# Designing a nanobody against a Paenibacillus DUF3024 protein

The target is a DUF3024 domain-containing protein from Paenibacillus.

Target sequence: MDDFTKKRIQKIMDHYTENAVPEHVKSQMKISYKIRGNHVTLIEERQAFQSDKWVQLPVAQFRMDEKVWKVYWQDSKGKWYYIDDIDPNEDFETQLKIVDEGHNGMFWG

Starting nanobody, with residues numbered sequentially along the chain: EVQLVESGGGLVQPGGSLRLSCTASGMKGRIDTMGWYRQAPGNQRELAATISFDGRTNYADSVKGRFTISRDKNTVYLQMNSLKPEDTAVYYCHLTLFYRDGSYSSYWGQGTQVTVSS

In silico complex, binder last:
């Protein structure tokens, strides 16, 4: 994706992830993201029991394809699958909202 | 609504094996812990095995070395080997969810009967 679009996505995701959990919860969990090429990966991180390690739990991946954002979910083997009942959309924030709301429990489980 | 669908119970001879599964759906929180509790008639429900979001397992002493718990996303499995008559019970899937506001909720399956008898 071009640099202008990348910076816009970074601004959206920085705001989303900073506000995703209350301050008192941030010592136990956080929401983060990674951008790689045309892929934006939403990640939940939780602190492992009695450890300084953070377990990364992928939530969703947004893929830009021909100016639209498609939403993917990850199976148990780490493979990403397109979700065909979430329509592609030019508006990234619309897709983020669908994932944030859980889509019938698909993402935050 | 949260649903827990259990399977894999049944009748088996002593020394036999069974594999239980439980699939969770309809969740609005993150899976914190999944596992199995068991209850014989007239007794209290007791922990058999649990697995947390970070992979940490917890077993009752009476099943250690014979039972193995594992999880694949929203499905938990209990491999039960070297079964004894004392393992006869209803096995209930248990789910704890963690929410981004820091709160927890707990859910139980309807139970599956495991009977170990000659």

Every structure here is a computer prediction, and every outcome comes from comparing predicted complexes, not from measurement.

## 1. Gly29→Ser

Where does the Gly29→Ser variant stand relative to the starting design in predicted binding? Ahead, so it becomes the parent, the design on which further swaps are made.

In the binder's CDR1 loop, Gly29 only grazes target Trp108 and Gly109, and serine likewise just brushes Trp108. The gains appear next door, where binder Arg30 adds hydrogen bonds to the backbone of target Leu57 and Gly109, although binder Asp54 loses its bond to the backbone of target Phe49. Serine is less flexible than glycine and may steady the loop.

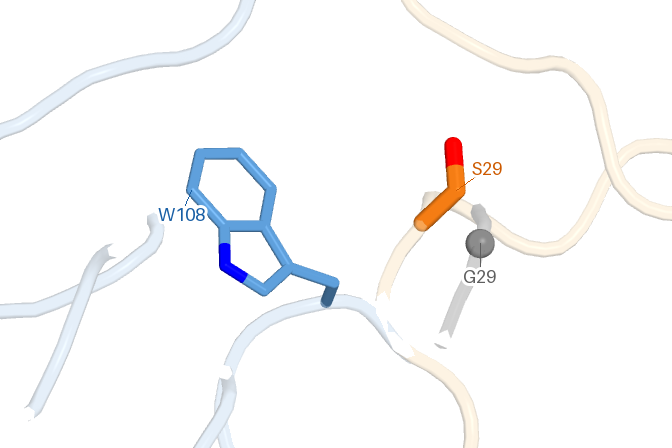
Gly29→Ser beside target Trp108, with the old side chain gray, the new one orange and target residues blue. In every panel, a dashed line is a polar contact in that particular model; the text follows the consensus of the predictions, so the two can differ.

## 2. Arg100→Leu

Does Arg100→Leu send predicted binding up, send it down or leave it flat? Down, and the parent stays.

Binder Arg100, in CDR3, packs against target Val21 and Met29, hydrogen-bonds to Tyr16 and forms a salt bridge with Asp100. Leucine lies against target Pro22 and Met29 but can make neither polar interaction. Binder Arg30 also loses its new backbone bonds. Some added packing elsewhere apparently cannot make up for these losses.

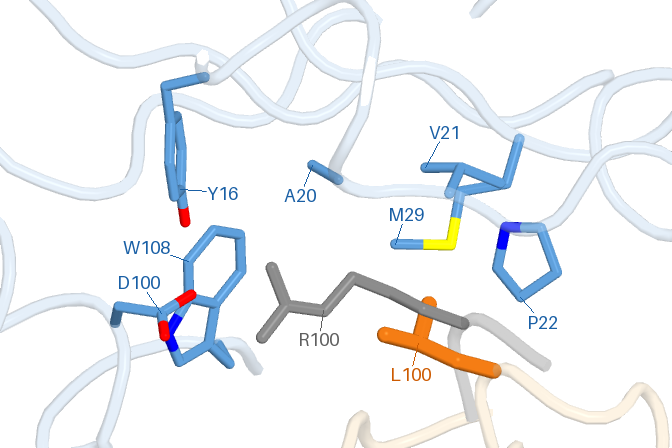
Arg100→Leu among target residues including Tyr16, Pro22, Met29 and Asp100.

## 3. Gly26→His

How does Gly26→His look for binding? Unremarkable: the prediction is about the same, and the swap is not kept.

Binder Gly26, in CDR1, pairs backbone to backbone with target Asn104. Histidine preserves that hydrogen bond and adds packing against the same residue, while binder Asp54 regains its bond to target Phe49. The ring is accommodated, but the extra contact brings no clear benefit.

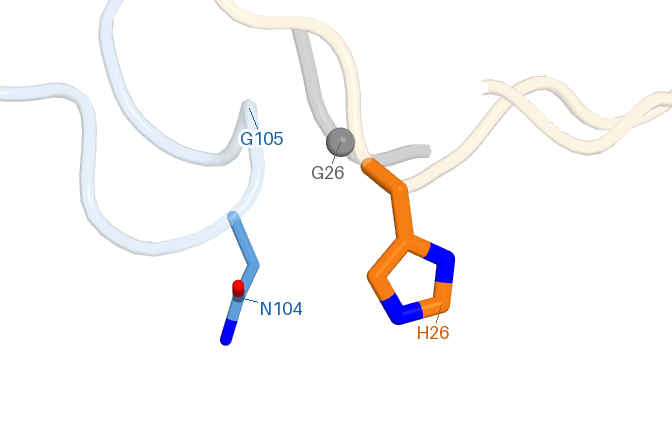
Gly26→His next to target Asn104 and Gly105.

## 4. Tyr99→Arg

Where does Tyr99→Arg place against the parent? Far ahead in predicted binding, and this variant becomes the new parent.

Binder Tyr99, in CDR3, has no steady contact with the target, and arginine only skims target Met29. Elsewhere, binder Arg30 gains a hydrogen bond to the backbone of target Pro58, and binder framework residue Asn74 gains one to the backbone of target Gly105. The swapped residue's own contacts do not explain so large a gain, which may come indirectly from how the loops settle.

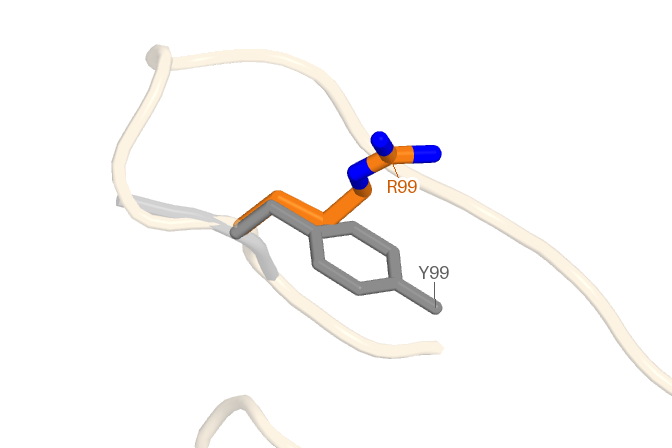
Tyr99→Arg, with no target residue close enough to be drawn.

## 5. Ser29→Gly

Up, down or flat: what does Ser29→Gly do to modelled binding? Sharply down, so serine stays.

Glycine again makes only glancing contact with target Trp108 and Gly109, but the surrounding loop loses much of its hold. Binder Gly26 stops pairing with target Asn104, Met27 leaves target Gly105, and Arg30 loses its bond to the backbone of target Leu57. This supports the idea that position 29 matters through the shape of CDR1.

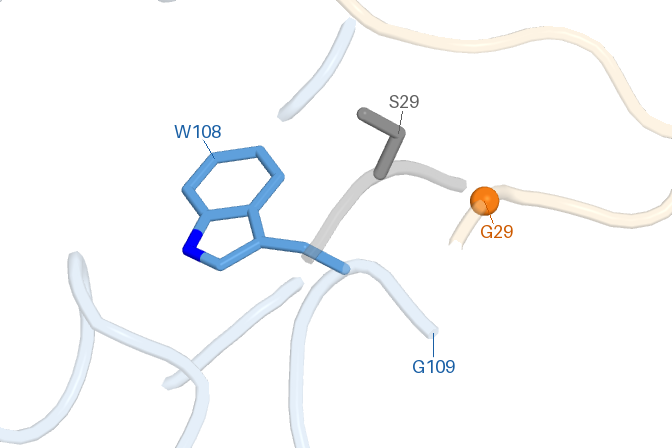
Ser29→Gly beside target Trp108 and Gly109.

## 6. Phe98→Trp

What is the outlook for Phe98→Trp? Very poor: predicted binding deteriorates greatly, and the parent is unchanged.

Binder Phe98, in CDR3, rests against target Gln28, Met29 and Arg46, and tryptophan touches the same residues. Binder Asn74 loses its bond to target Gly105, but the contacts hardly account for the size of the drop. Perhaps the larger ring fits this surface less comfortably.

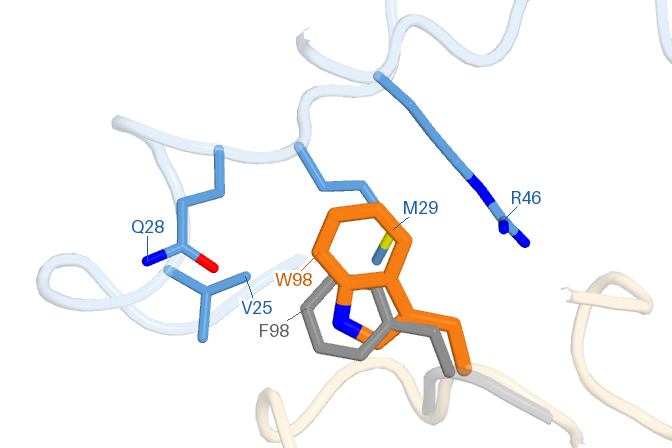
Phe98→Trp with target Val25, Gln28, Met29 and Arg46.

## 7. Arg56→Lys

How does the Arg56→Lys variant compare with the parent in computed binding? It is roughly level and is not carried forward.

Binder Arg56, in CDR2, packs against target Phe49, whereas lysine only brushes Phe49 and Gln50. Binder Arg30 also loses its bond to target Pro58. Arginine's flat tip suits an aromatic partner, yet this contact seems to contribute little, at least while the positive charge is retained.

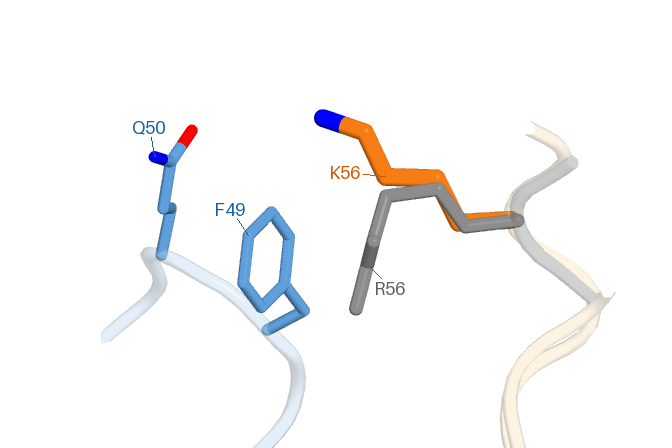
Arg56→Lys near target Phe49 and Gln50.

## 8. Ser29→Ala

Which way does Ser29→Ala move predicted binding? It stays about flat, and the parent keeps serine.

Alanine grazes target Trp108 just as serine does, and binder Arg100 adds packing against target Ala20 and Ile31. Since alanine has no hydroxyl, that group appears dispensable. Serine's advantage over glycine more likely comes from having a small side chain that restrains the backbone.

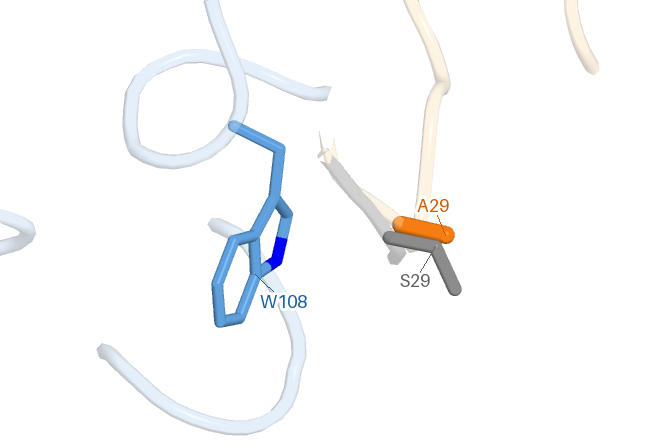
Ser29→Ala beside target Trp108.

## 9. Ile31→Tyr

How does binding look with Ile31→Tyr? Poor: it is predicted to weaken, so the swap is dropped.

Binder Ile31, in CDR1, pairs backbone to backbone with target Trp108 and packs against Gly109. Tyrosine holds no steady target contact, and binder Gly26, Met27 and Arg30 lose interactions too. New contacts from binder Asp54, Phe98 and Arg99 do not compensate. The long aromatic side chain probably keeps CDR1 from lying close along the target's C-terminal tail.

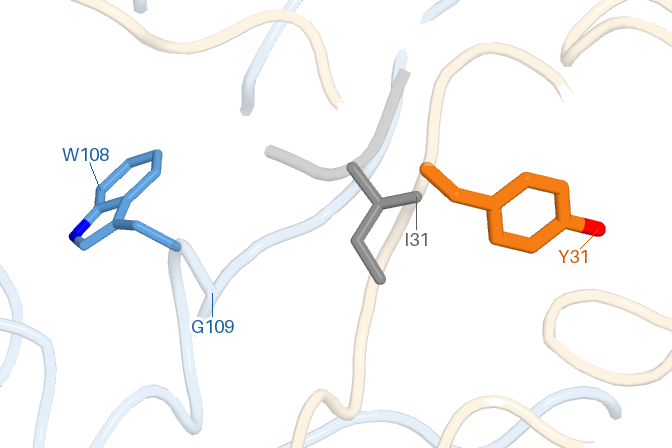
Ile31→Tyr with target Trp108 and Gly109.

## 10. Arg100→Ser

Where does Arg100→Ser leave predicted binding relative to the parent? Far behind, and arginine is retained.

In this parent, binder Arg100 packs against target Val21, Met29 and Trp108 while engaging Tyr16 and Asp100. With serine, the prediction finds no reliable arrangement of the complex, so its contacts cannot be read. A short, neutral side chain presumably supplies neither the packing nor the charge pairing.

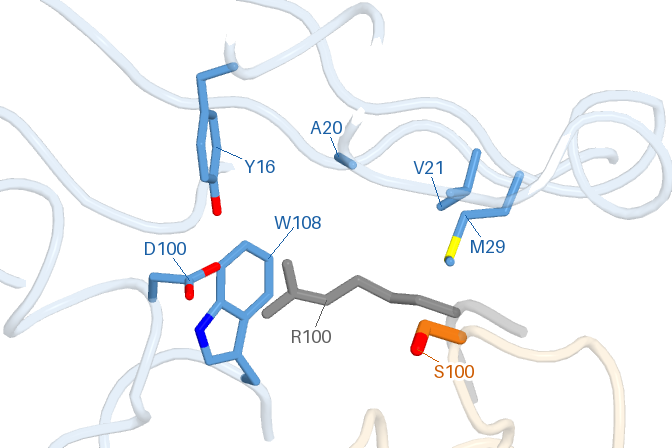
Arg100→Ser with target residues including Tyr16, Val21, Met29, Asp100 and Trp108.

## 11. Arg100→Met

Does computed binding rise, fall or hold with Arg100→Met? It falls steeply, and the parent stands.

Methionine reproduces arginine's packing against target Val21, Met29 and Trp108, but the hydrogen bond to Tyr16 and the salt bridge to Asp100 disappear. Binder Arg30 and Asn74 also lose bonds to the target backbone. Because the packing survives, this comparison points to arginine's charged, hydrogen-bonding tip as the missing ingredient.

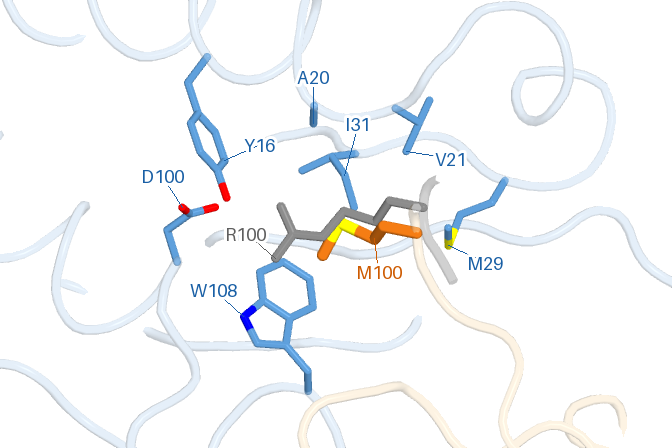
Arg100→Met with target residues including Tyr16, Val21, Met29, Asp100 and Trp108.

## 12. Arg100→Tyr

What are the prospects for Arg100→Tyr? Very poor, with much weaker binding predicted, so it is set aside.

Tyrosine also packs against target Val21, Met29 and Trp108, but its hydroxyl replaces neither of arginine's links to Tyr16 and Asp100. Binder Arg30 loses its bond to target Pro58, and Asn74 its bond to target Gly105. As with leucine, serine and methionine, a neutral residue seems unable to satisfy a site that includes an acidic partner.

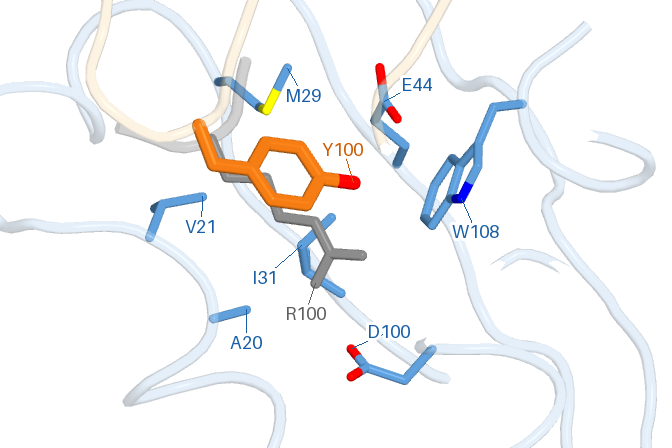
Arg100→Tyr with target residues including Val21, Met29, Asp100 and Trp108.

## 13. Gly102→Asn

Is the Gly102→Asn variant ahead of the parent, behind it or level? Behind in predicted binding, so glycine stays.

Binder Gly102, in CDR3, lies just within reach of target Val25, and asparagine packs against that residue. However, binder Phe98 loses contact with target Gln28, Arg100 its bond to target Tyr16, and Arg30 its bond to target Pro58. The added side chain may nudge CDR3 away from more valuable contacts.

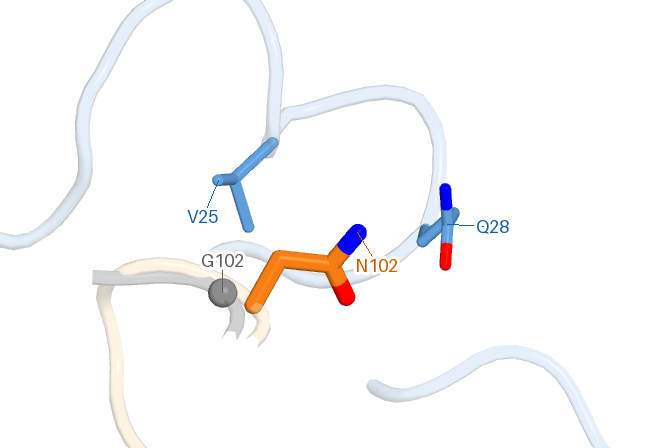
Gly102→Asn near target Val25 and Gln28.

## 14. Gly26→Ser

Up, down or flat for Gly26→Ser? Predicted binding goes down, and the swap is discarded.

Binder Gly26 holds target Asn104 through its backbone, whereas serine makes no steady contact and the whole binder shifts. Binder Met27 leaves target Gly105 and Arg30 loses its bonds to target Leu57 and Pro58, while CDR2 gains packing around target Gln47 and Ala48. Histidine is tolerated here in an earlier parent, so simple crowding is an unlikely cause. Keeping the Asn104 pairing may be what counts, though why serine breaks it is unclear.

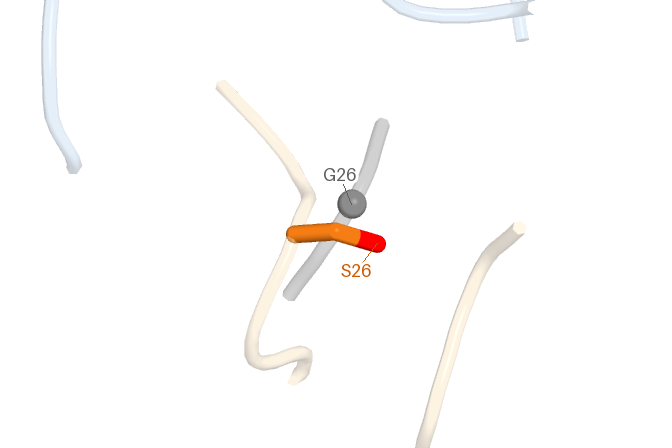
Gly26→Ser, with the old binder laid onto the new pose and no target residue close enough to be drawn.

## 15. Ser29→Trp

How does Ser29→Trp look for binding? Poor: the modelled interaction weakens, and serine remains.

Despite its size, tryptophan makes no more than serine's passing contact with target Trp108. Binder Arg30 loses its bond to target Pro58 and Arg100 its packing against target Met29, though Asp54 and Phe98 pick up contacts. Together with the glycine and alanine variants, this suggests that position 29 benefits from a side chain, provided it is small.

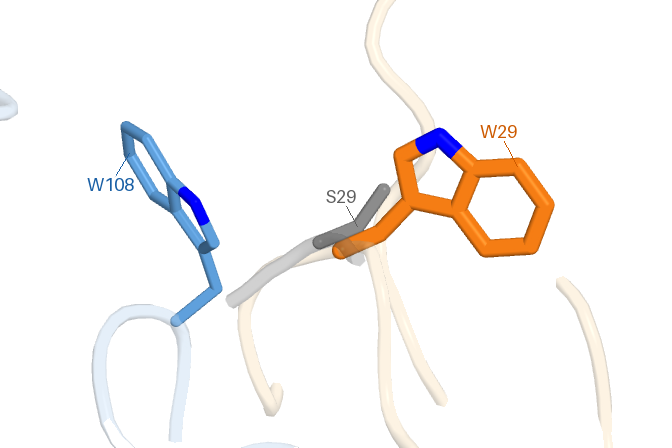
Ser29→Trp beside target Trp108.

## 16. Arg30→Val

Where does Arg30→Val stand against the parent in expected binding? Far behind, so the parent is kept.

Binder Arg30 packs against target Glu44, Leu57 and Trp108, forms a salt bridge with Glu44, and hydrogen-bonds to the backbone of Leu57, Pro58 and Gly109. Valine still touches Glu44 and Leu57, and its backbone bonds to Glu44, but the rest of the network goes. Binder Gly26, Ile31 and Asn74 also lose bonds to the target's tail. Arginine's reach and charged tip appear to anchor the whole region.

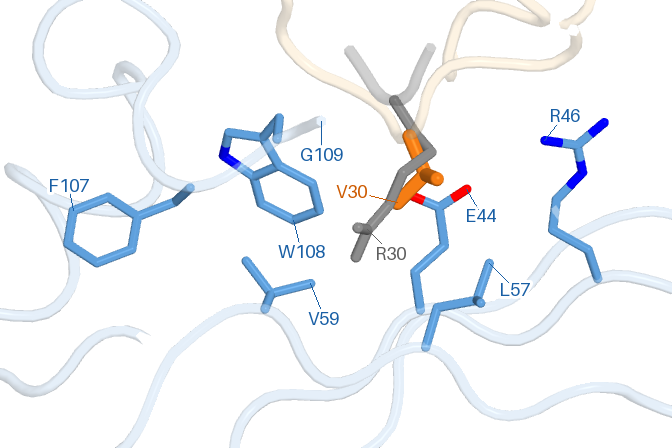
Arg30→Val among target residues including Glu44, Leu57, Trp108 and Gly109.

## 17. Met27→His

Does Met27→His take predicted binding up, take it down or leave it flat? Up, and the swap is carried forward.

Binder Met27, in CDR1, simply packs against target Gly105. Histidine keeps that contact, pairs backbone to backbone with Gly105, bonds to its backbone through the side chain as well, and packs against Trp108. Binder Lys28 gains contact with target Glu101, and Phe98 a backbone hydrogen bond to target Arg46. A ring that can both pack and hydrogen-bond seems well suited to exposed backbone beside an aromatic residue.

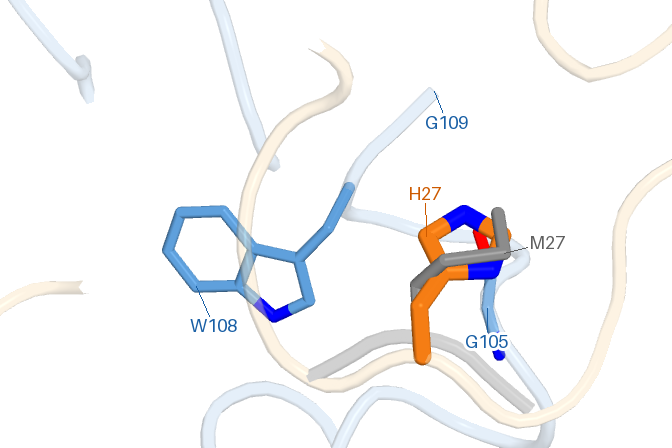
Met27→His with target Gly105, Trp108 and Gly109.

## What this target wants from a binder

The best design carries Met27→His, Gly29→Ser and Tyr99→Arg. It is predicted to bind far better than the start, and its interface is modelled with confidence.

Final sequence: EVQLVESGGGLVQPGGSLRLSCTASGHKSRIDTMGWYRQAPGNQRELAATISFDGRTNYADSVKGRFTISRDKNTVYLQMNSLKPEDTAVYYCHLTLFRRDGSYSSYWGQGTQVTVSS

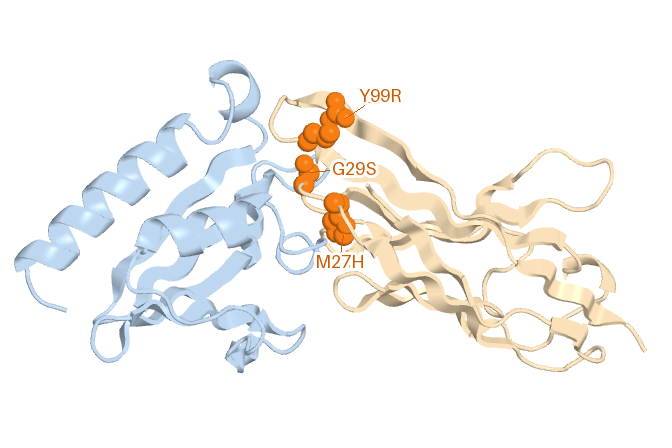
The final complex, with the target pale blue, the binder pale orange and side chains that differ from the start shown as orange spheres.

The predictions favor arginine at binder positions 30 and 100, each combining packing with a salt bridge and hydrogen bonds. Arg30 engages target Glu44 and nearby backbone, while Arg100 engages target Asp100 and Tyr16. Every neutral replacement tried at either position weakens predicted binding, even when the packing survives.

They also favor a CDR1 that lies along the target's tail from Asn104 to Gly109. That means a position 26 that keeps its backbone pairing, as glycine does, with histidine at 27, serine or alanine at 29, and isoleucine at 31. In CDR3, the preferred residues are phenylalanine at 98, glycine at 102 and arginine at 99, whose large benefit its own contacts do not explain. Binder position 56 accepts arginine or lysine. Binder Asp32, which forms a salt bridge with target Arg46, and Phe53 and framework residues 72 to 74 also contact the target, but no variant tests them.

The predictions disfavor serine at binder position 26, glycine or tryptophan at 29, and the larger side chains tried at 31, 98 and 102. Extra contact alone is a poor guide here, and the favored designs preserve the arginine anchors and the hydrogen bonds to the target's backbone.